# Nanobody design against a Chloroflexota pathogenicity locus protein

The target was a Chloroflexota protein annotated as "Pathogenicity locus"; the sequence used may represent one domain of it.

Target sequence: MNDSARPDALRRLRTLRNIGPKMAADLLSLDIDSLEQMRSADPEALYEELRRRNGGRLDRCVLYAFRGAKYDVPWPECKDPFSPPK

The site spanned short helices and their connecting loops. It was largely acidic, with D31, D33, E36, D42 and E49 alongside polar Q37 and S40, basic R53, and nonpolar L30, A45 and L46.

Starting nanobody (VHH): QVQLVESGGGLVQAGDSLRLSCAASGRSFSVHAMGWFRQALGKEREFVAVITPGDGDTYYTDSVKGRFTISRDNAKNTVYLQMNSLKPEDTAVYYCARMKGGNDIEKFIAGGYVYWGQGTQVTVSS

Structure prediction before any mutation:
Amino acid sequence: MNDSARPDALRRLRTLRNIGPKMAADLLSLDIDSLEQMRSADPEALYEELRRRNGGRLDRCVLYAFRGAKYDVPWPECKDPFSPPK
Amino acid sequence: QVQLVESGGGLVQAGDSLRLSCAASGRSFSVHAMGWFRQALGKEREFVAVITPGDGDTYYTDSVKGRFTISRDNAKNTVYLQMNSLKPEDTAVYYCARMKGGNDIEKFIAGGYVYWGQGTQVTVSS
């Protein structure tokens, strides 16, 4: 484990739209440590894994935040039904 | 720490089927693209198949299309490769692979940003 790698990754992740300190830590726990990785991630899979870790319970706003982080869109515009920007 | 353990390899005859399994450790199995590469004696390791998380989209190298099927079971943290109509040309060590982070399929296919298993030998005799 690199002592500086985690703080650097968290700082990078907090630059993503919709992502504060808690969600940055969540993304890091899901092996997302860069903006490039977030762009290729599957927000639904990320959300469902966190939901599974939390006993099947997680606010859907987390999903909307992850969608927005991937596509650089404010989370209120990422509600269902969702069509990714082209 | 990520560990990938392949199983199901062996010696078979042309036309036979085999099913490879790859058990993955770690917390984030369900969020990663996973797949298979193979390396025949004297050749470079080559991409065989990959399955994405979520919708489970699949991609195959041309030489195995229609014969091999990749699948995943998130509850068991396992990815499978069903290999049908095996040919001597399929003889190789088969390696399970998992993206280190993100799901960039082009990076997966290039083999540059993955964790590797130790491999399982598949030998197809004529």

The binder's CDR1 loop initially lay against target D31 and the helix carrying E49 and R53, while CDR3 reached target D31, E36, Q37 and S40. Numbering is sequential along each chain and follows no antibody scheme.

All structures and effects here were computed, and binding was never measured. Each variant was compared with its parent, the best design up to that point.

## S28→N

S28→N in CDR1 was predicted to strengthen binding. Serine had hydrogen-bonded to target R53. Asparagine kept that bond, added others to target D31 and the S29 backbone, and rested against target L30. Its amide both donates and accepts hydrogen bonds, which probably suited this mix of partners. The variant became the parent.

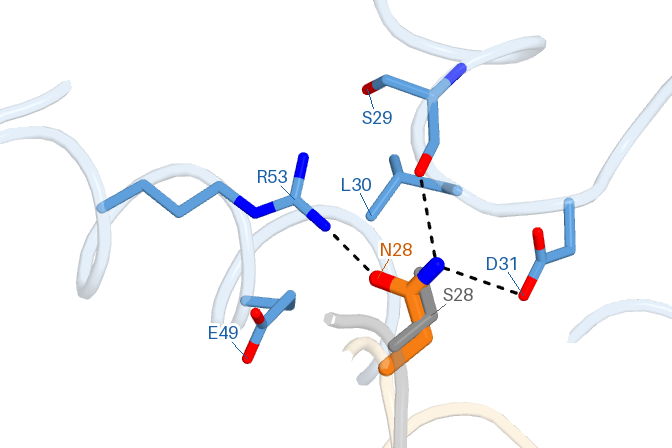
S28→N, with the old side chain in gray, the new one in orange, and target S29, L30, D31, E49 and R53 in blue. Dashes in these pictures mark polar contacts in a single prediction; the discussion ignores those that don't recur across predictions.

## N103→L

With N103→L in CDR3, computed binding went down sharply. The parent had a backbone hydrogen bond between N103 and target S40, whereas the variant could not be placed reliably. Leucine retains the same backbone groups, so the asparagine side chain may have helped shape the loop.

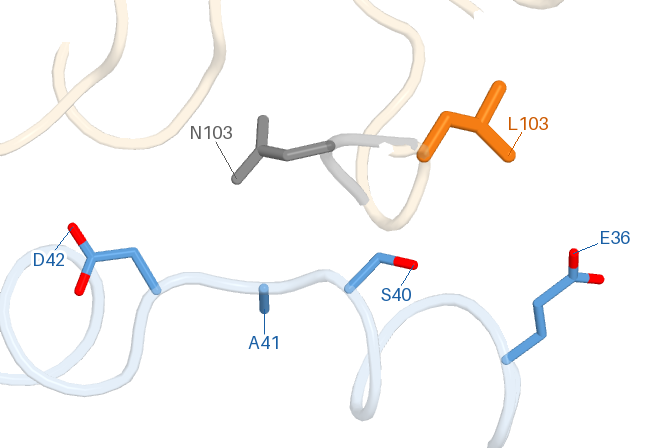
N103→L beside target E36, S40, A41 and D42.

## G102→E

G102→E in CDR3 was predicted to weaken binding greatly. Glycine had only grazed target D31, I32, Q37 and S40, and no dependable complex emerged with glutamate. A large, negative side chain probably met both crowding and repulsion on this acidic surface.

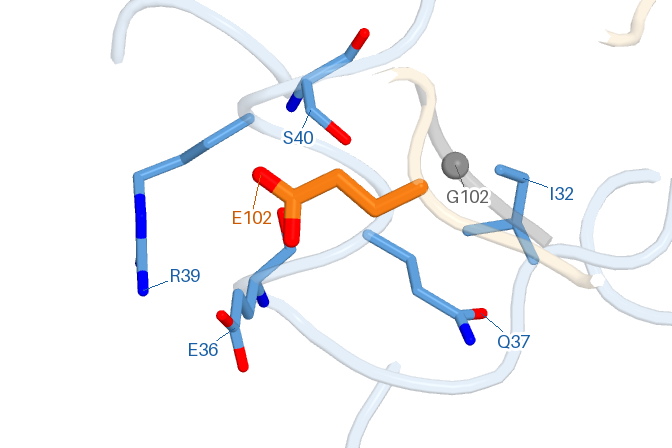
G102→E laid onto the parent's pose, with target I32, E36, Q37, R39 and S40.

## V31→H

Computed binding fell steeply with V31→H in CDR1. Valine had nestled against target A45, L46 and E49, but with histidine the binder's position became uncertain. The larger, more polar ring may not have fitted against that helix.

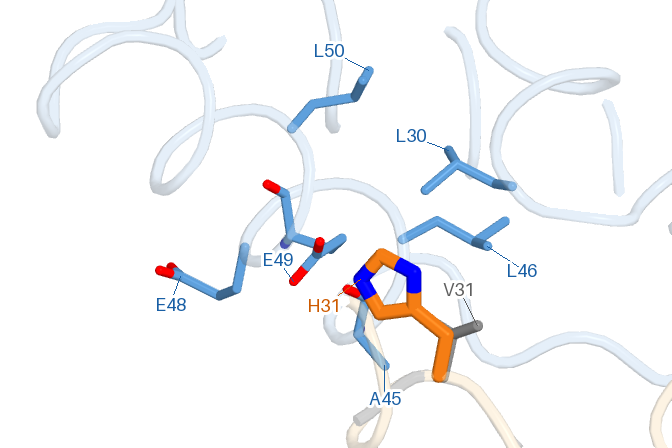
V31→H superimposed on the parent's pose, near target L30, A45, L46 and E49.

## G101→V

The CDR3 change G101→V lowered computed binding. Glycine had made only glancing contact with target D31 and Q37. Valine packed against Q37, and binder D104 no longer sat near the like-charged target E36. Both looked helpful, so the cost may have come from restricting a backbone that needed glycine's freedom.

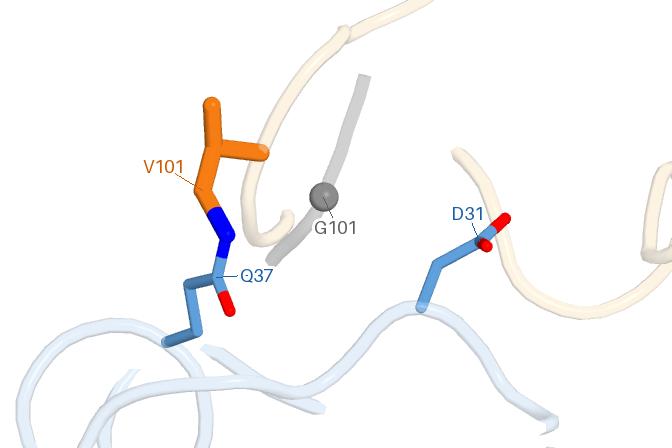
G101→V next to target D31 and Q37.

## V31→W

V31→W was predicted to weaken binding severely. Valine's fit against target A45, L46 and E49 gave way to an unreliable binding geometry. Tryptophan is largely nonpolar, so this result and histidine's together suggested a limit on size.

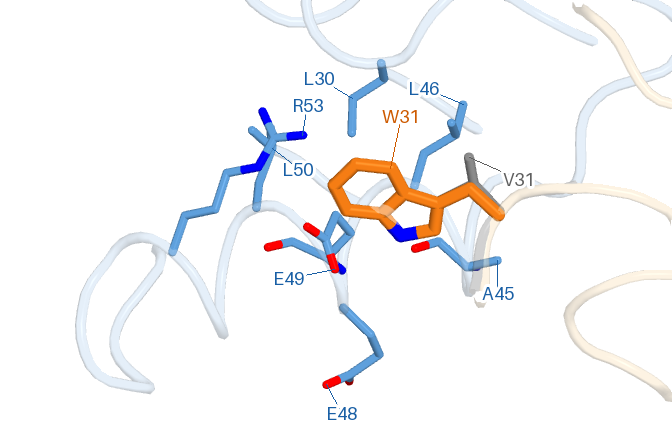
V31→W overlaid on the parent's pose, among target L30, A45, L46, E49 and R53.

## V31→I

With V31→I, computed binding dropped far below the parent's. Isoleucine adds just one methylene group, yet it left no trustworthy arrangement in place of valine's contacts with target A45, L46 and E49. The space there appeared closely matched to valine.

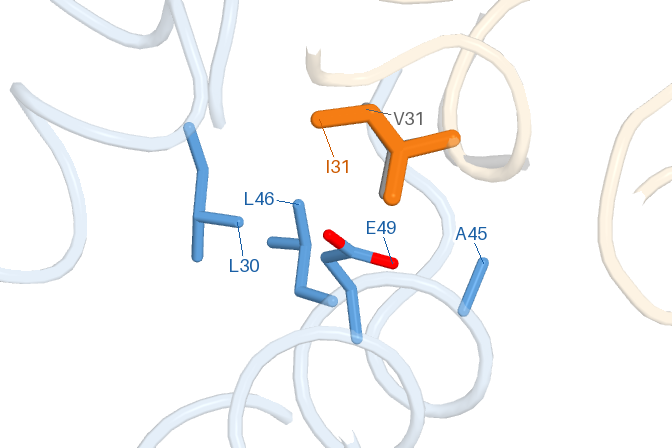
V31→I with target L30, A45, L46 and E49.

## D104→H

D104→H in CDR3 was predicted to weaken binding. Aspartate had sat near the negative charge of target E36. Histidine removed that pairing, hydrogen-bonded to the E36 backbone and leaned on target E36 and S40. These apparently favorable contacts did not explain the result.

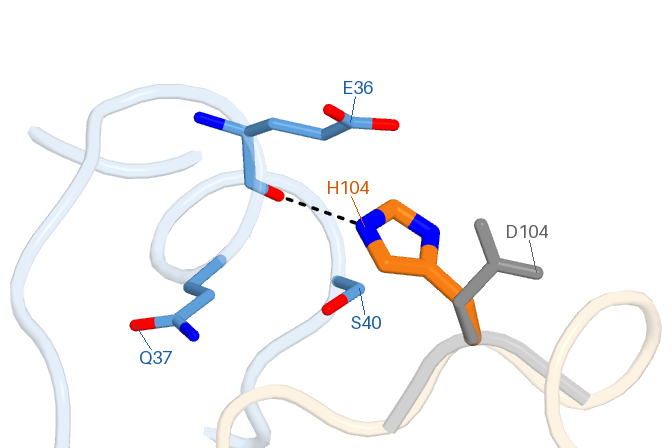
D104→H alongside target E36, Q37 and S40.

## G101→T

Computed binding went down with G101→T. Threonine pressed against target Q37, which glycine had only brushed. Binder D104 was no longer close to target E36, but binder R98 lost its salt bridge to target D31. The added side chain seemed to shift CDR3 at the expense of a useful contact.

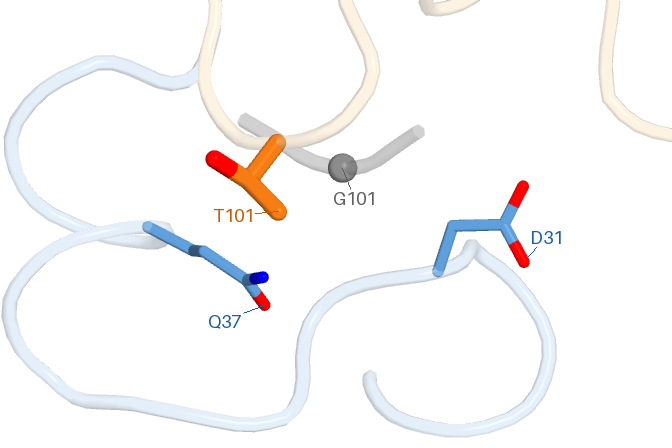
G101→T near target D31 and Q37.

## H32→Y

H32→Y in CDR1 brought a large fall in computed binding. Histidine had both hydrogen-bonded to target D31 and packed against it, while the tyrosine variant had no well-defined placement. The longer side chain may have been unable to reproduce that geometry.

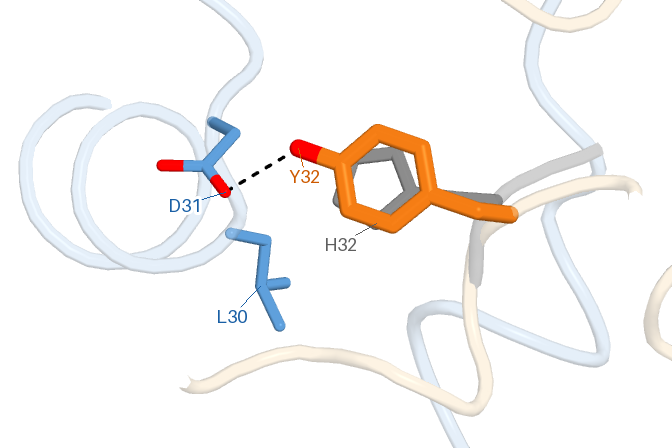
H32→Y beside target L30 and D31.

## D55→R

D55→R in CDR2 was predicted to strengthen binding. Both residues only skimmed target D42, so direct contacts did not account for the gain. Exchanging a negative charge for a positive one may have improved longer-range attraction to the acidic site. The change joined S28→N in the new parent.

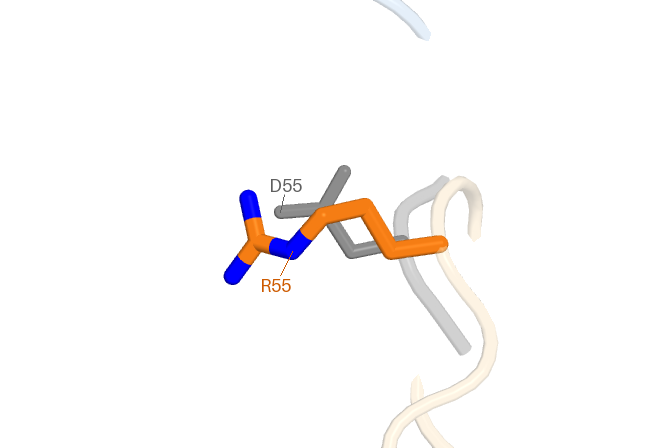
D55→R, with no target residue close enough to be drawn.

## N103→D

With N103→D, computed binding went down markedly. Aspartate formed a salt bridge with target K70, but the backbone hydrogen bond to target S40 disappeared. Binder Y113 also lost its bond to target Q37, and binder D104 no longer lay near target E36. As with leucine, replacing asparagine may have disturbed the seating of CDR3.

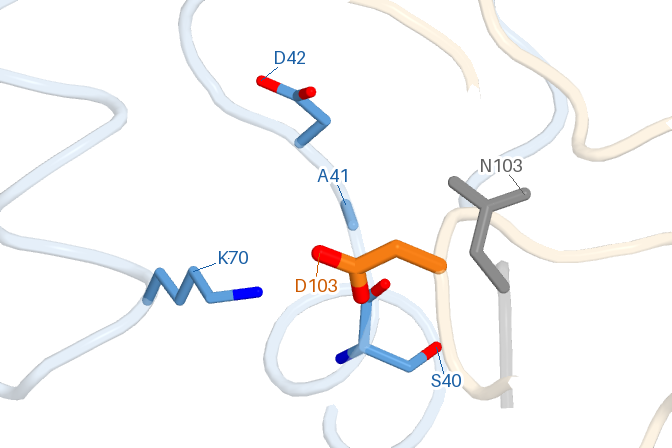
N103→D with target S40, A41, D42 and K70.

## G101→S

G101→S reduced computed binding. Where glycine had hardly met the target, serine packed against target Q37 and hydrogen-bonded to it, while binder Y113 lost its own bond to that residue. Even a small side chain appeared to disturb the existing arrangement.

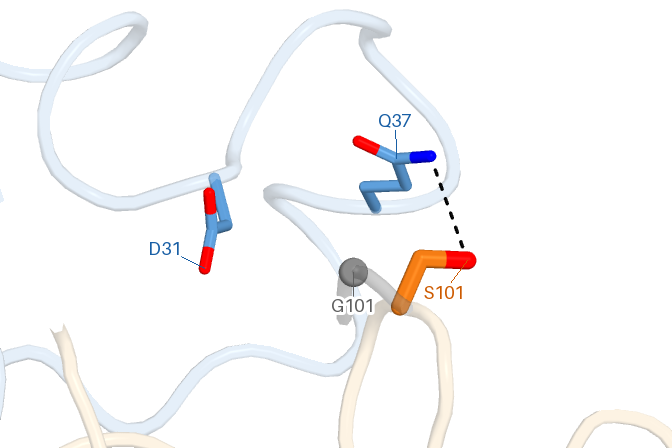
G101→S alongside target D31 and Q37.

## G101→Q

G101→Q was predicted to weaken binding substantially. Like serine, glutamine turned glycine's faint contact with target Q37 into packing and a hydrogen bond. However, binder R98 lost its salt bridge to target D31, binder Y113 lost its bond to Q37, and binder D104 was no longer near target E36. This pattern suggested a broader displacement of CDR3.

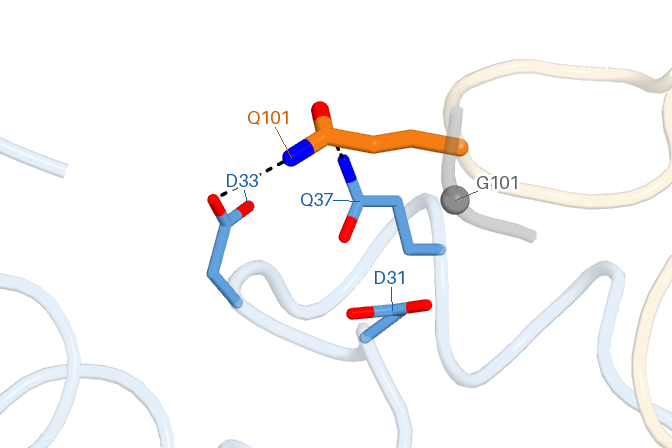
G101→Q near target D31, D33 and Q37.

## R27→Q

R27→Q in CDR1 left computed binding essentially unchanged. Arginine had lain close to the positive target R53, and glutamine scarcely reached it. The like-charge pairing apparently cost little, and the parent kept R27.

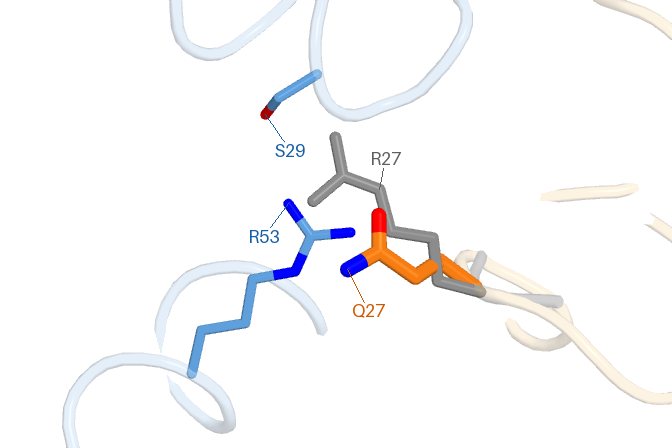
R27→Q next to target S29 and R53.

## N103→Q

Computed binding dropped heavily with N103→Q. Glutamine preserved the backbone hydrogen bond to target S40 and added packing against target A41 and D42, so the contacts left the loss unexplained. Together with leucine and aspartate, it suggested that both asparagine's length and its neutral amide mattered.

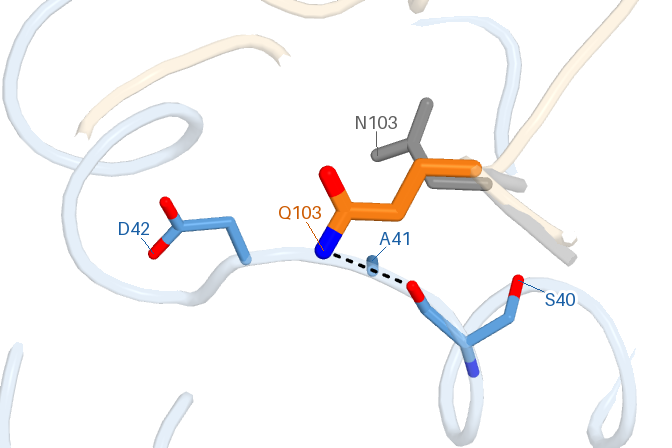
N103→Q beside target S40, A41 and D42.

## N28→R

N28→R was predicted to weaken binding by a wide margin. Asparagine had linked target S29, D31 and R53 through hydrogen bonds while resting on target L30 and D31. With arginine, the complex could not be modelled reliably. Its length probably disrupted that compact network, and target R53 may have repelled its charge.

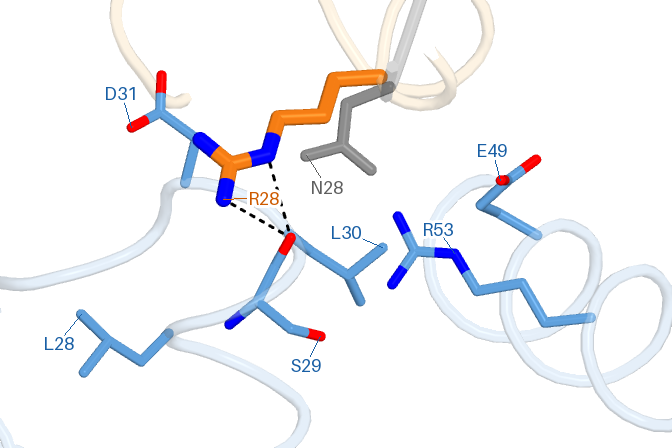
N28→R among target S29, L30, D31, E49 and R53.

## H32→R

With H32→R, computed binding went down. Arginine exchanged histidine's hydrogen bond and packing with target D31 for a bond to the backbone of target L30. Binder N28 also stopped packing against D31. No salt bridge appeared despite the opposite charges, suggesting that fit mattered more than charge here.

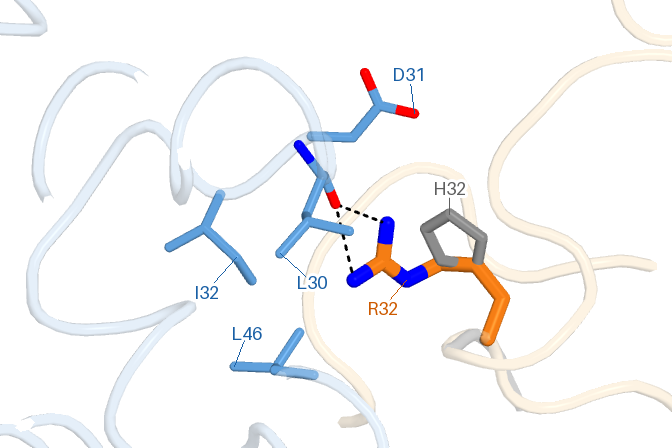
H32→R with target L30, D31, I32 and L46.

## S28→N + D55→R

The best design was S28→N + D55→R. Its computed binding was far above that of the starting nanobody, and its interface was predicted with confidence.

Final sequence: QVQLVESGGGLVQAGDSLRLSCAASGRNFSVHAMGWFRQALGKEREFVAVITPGRGDTYYTDSVKGRFTISRDNAKNTVYLQMNSLKPEDTAVYYCARMKGGNDIEKFIAGGYVYWGQGTQVTVSS

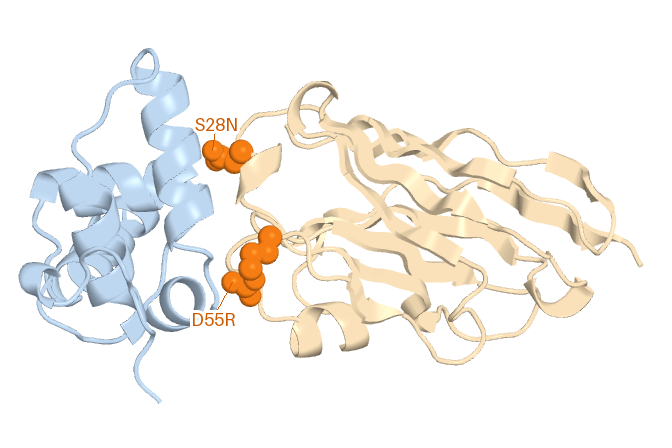
The final complex, with the target in pale blue, the binder in pale orange, and the S28→N + D55→R side chains as orange spheres.

In CDR1, the predictions favored compact, closely fitted side chains. The amide of binder N28 joined target S29, D31 and R53, and the hydroxyl of binder S30 bonded to target E49. Small, nonpolar V31 sat against target L46 and E49, and the ring of binder H32 engaged target D31.

In CDR3, they favored keeping glycine at 101 and 102 and asparagine at 103, whose backbone bond reached target S40. Basic R98 and K107 paired with target D31 and E36, respectively, and Y113 bonded to target Q37. These three binder residues, like S30, were never varied. At the edge of the interface, arginine was preferred to aspartate at binder position 55.

The predictions argued against larger side chains in place of binder N28, V31 or H32, against filling either CDR3 glycine position, and against even close substitutes for N103. Removing like-charge pairings through R27→Q or D104→H brought no benefit. Overall, they favored a tight polar network around target D31, an undisturbed CDR3 and positive charge at the rim of this acidic site.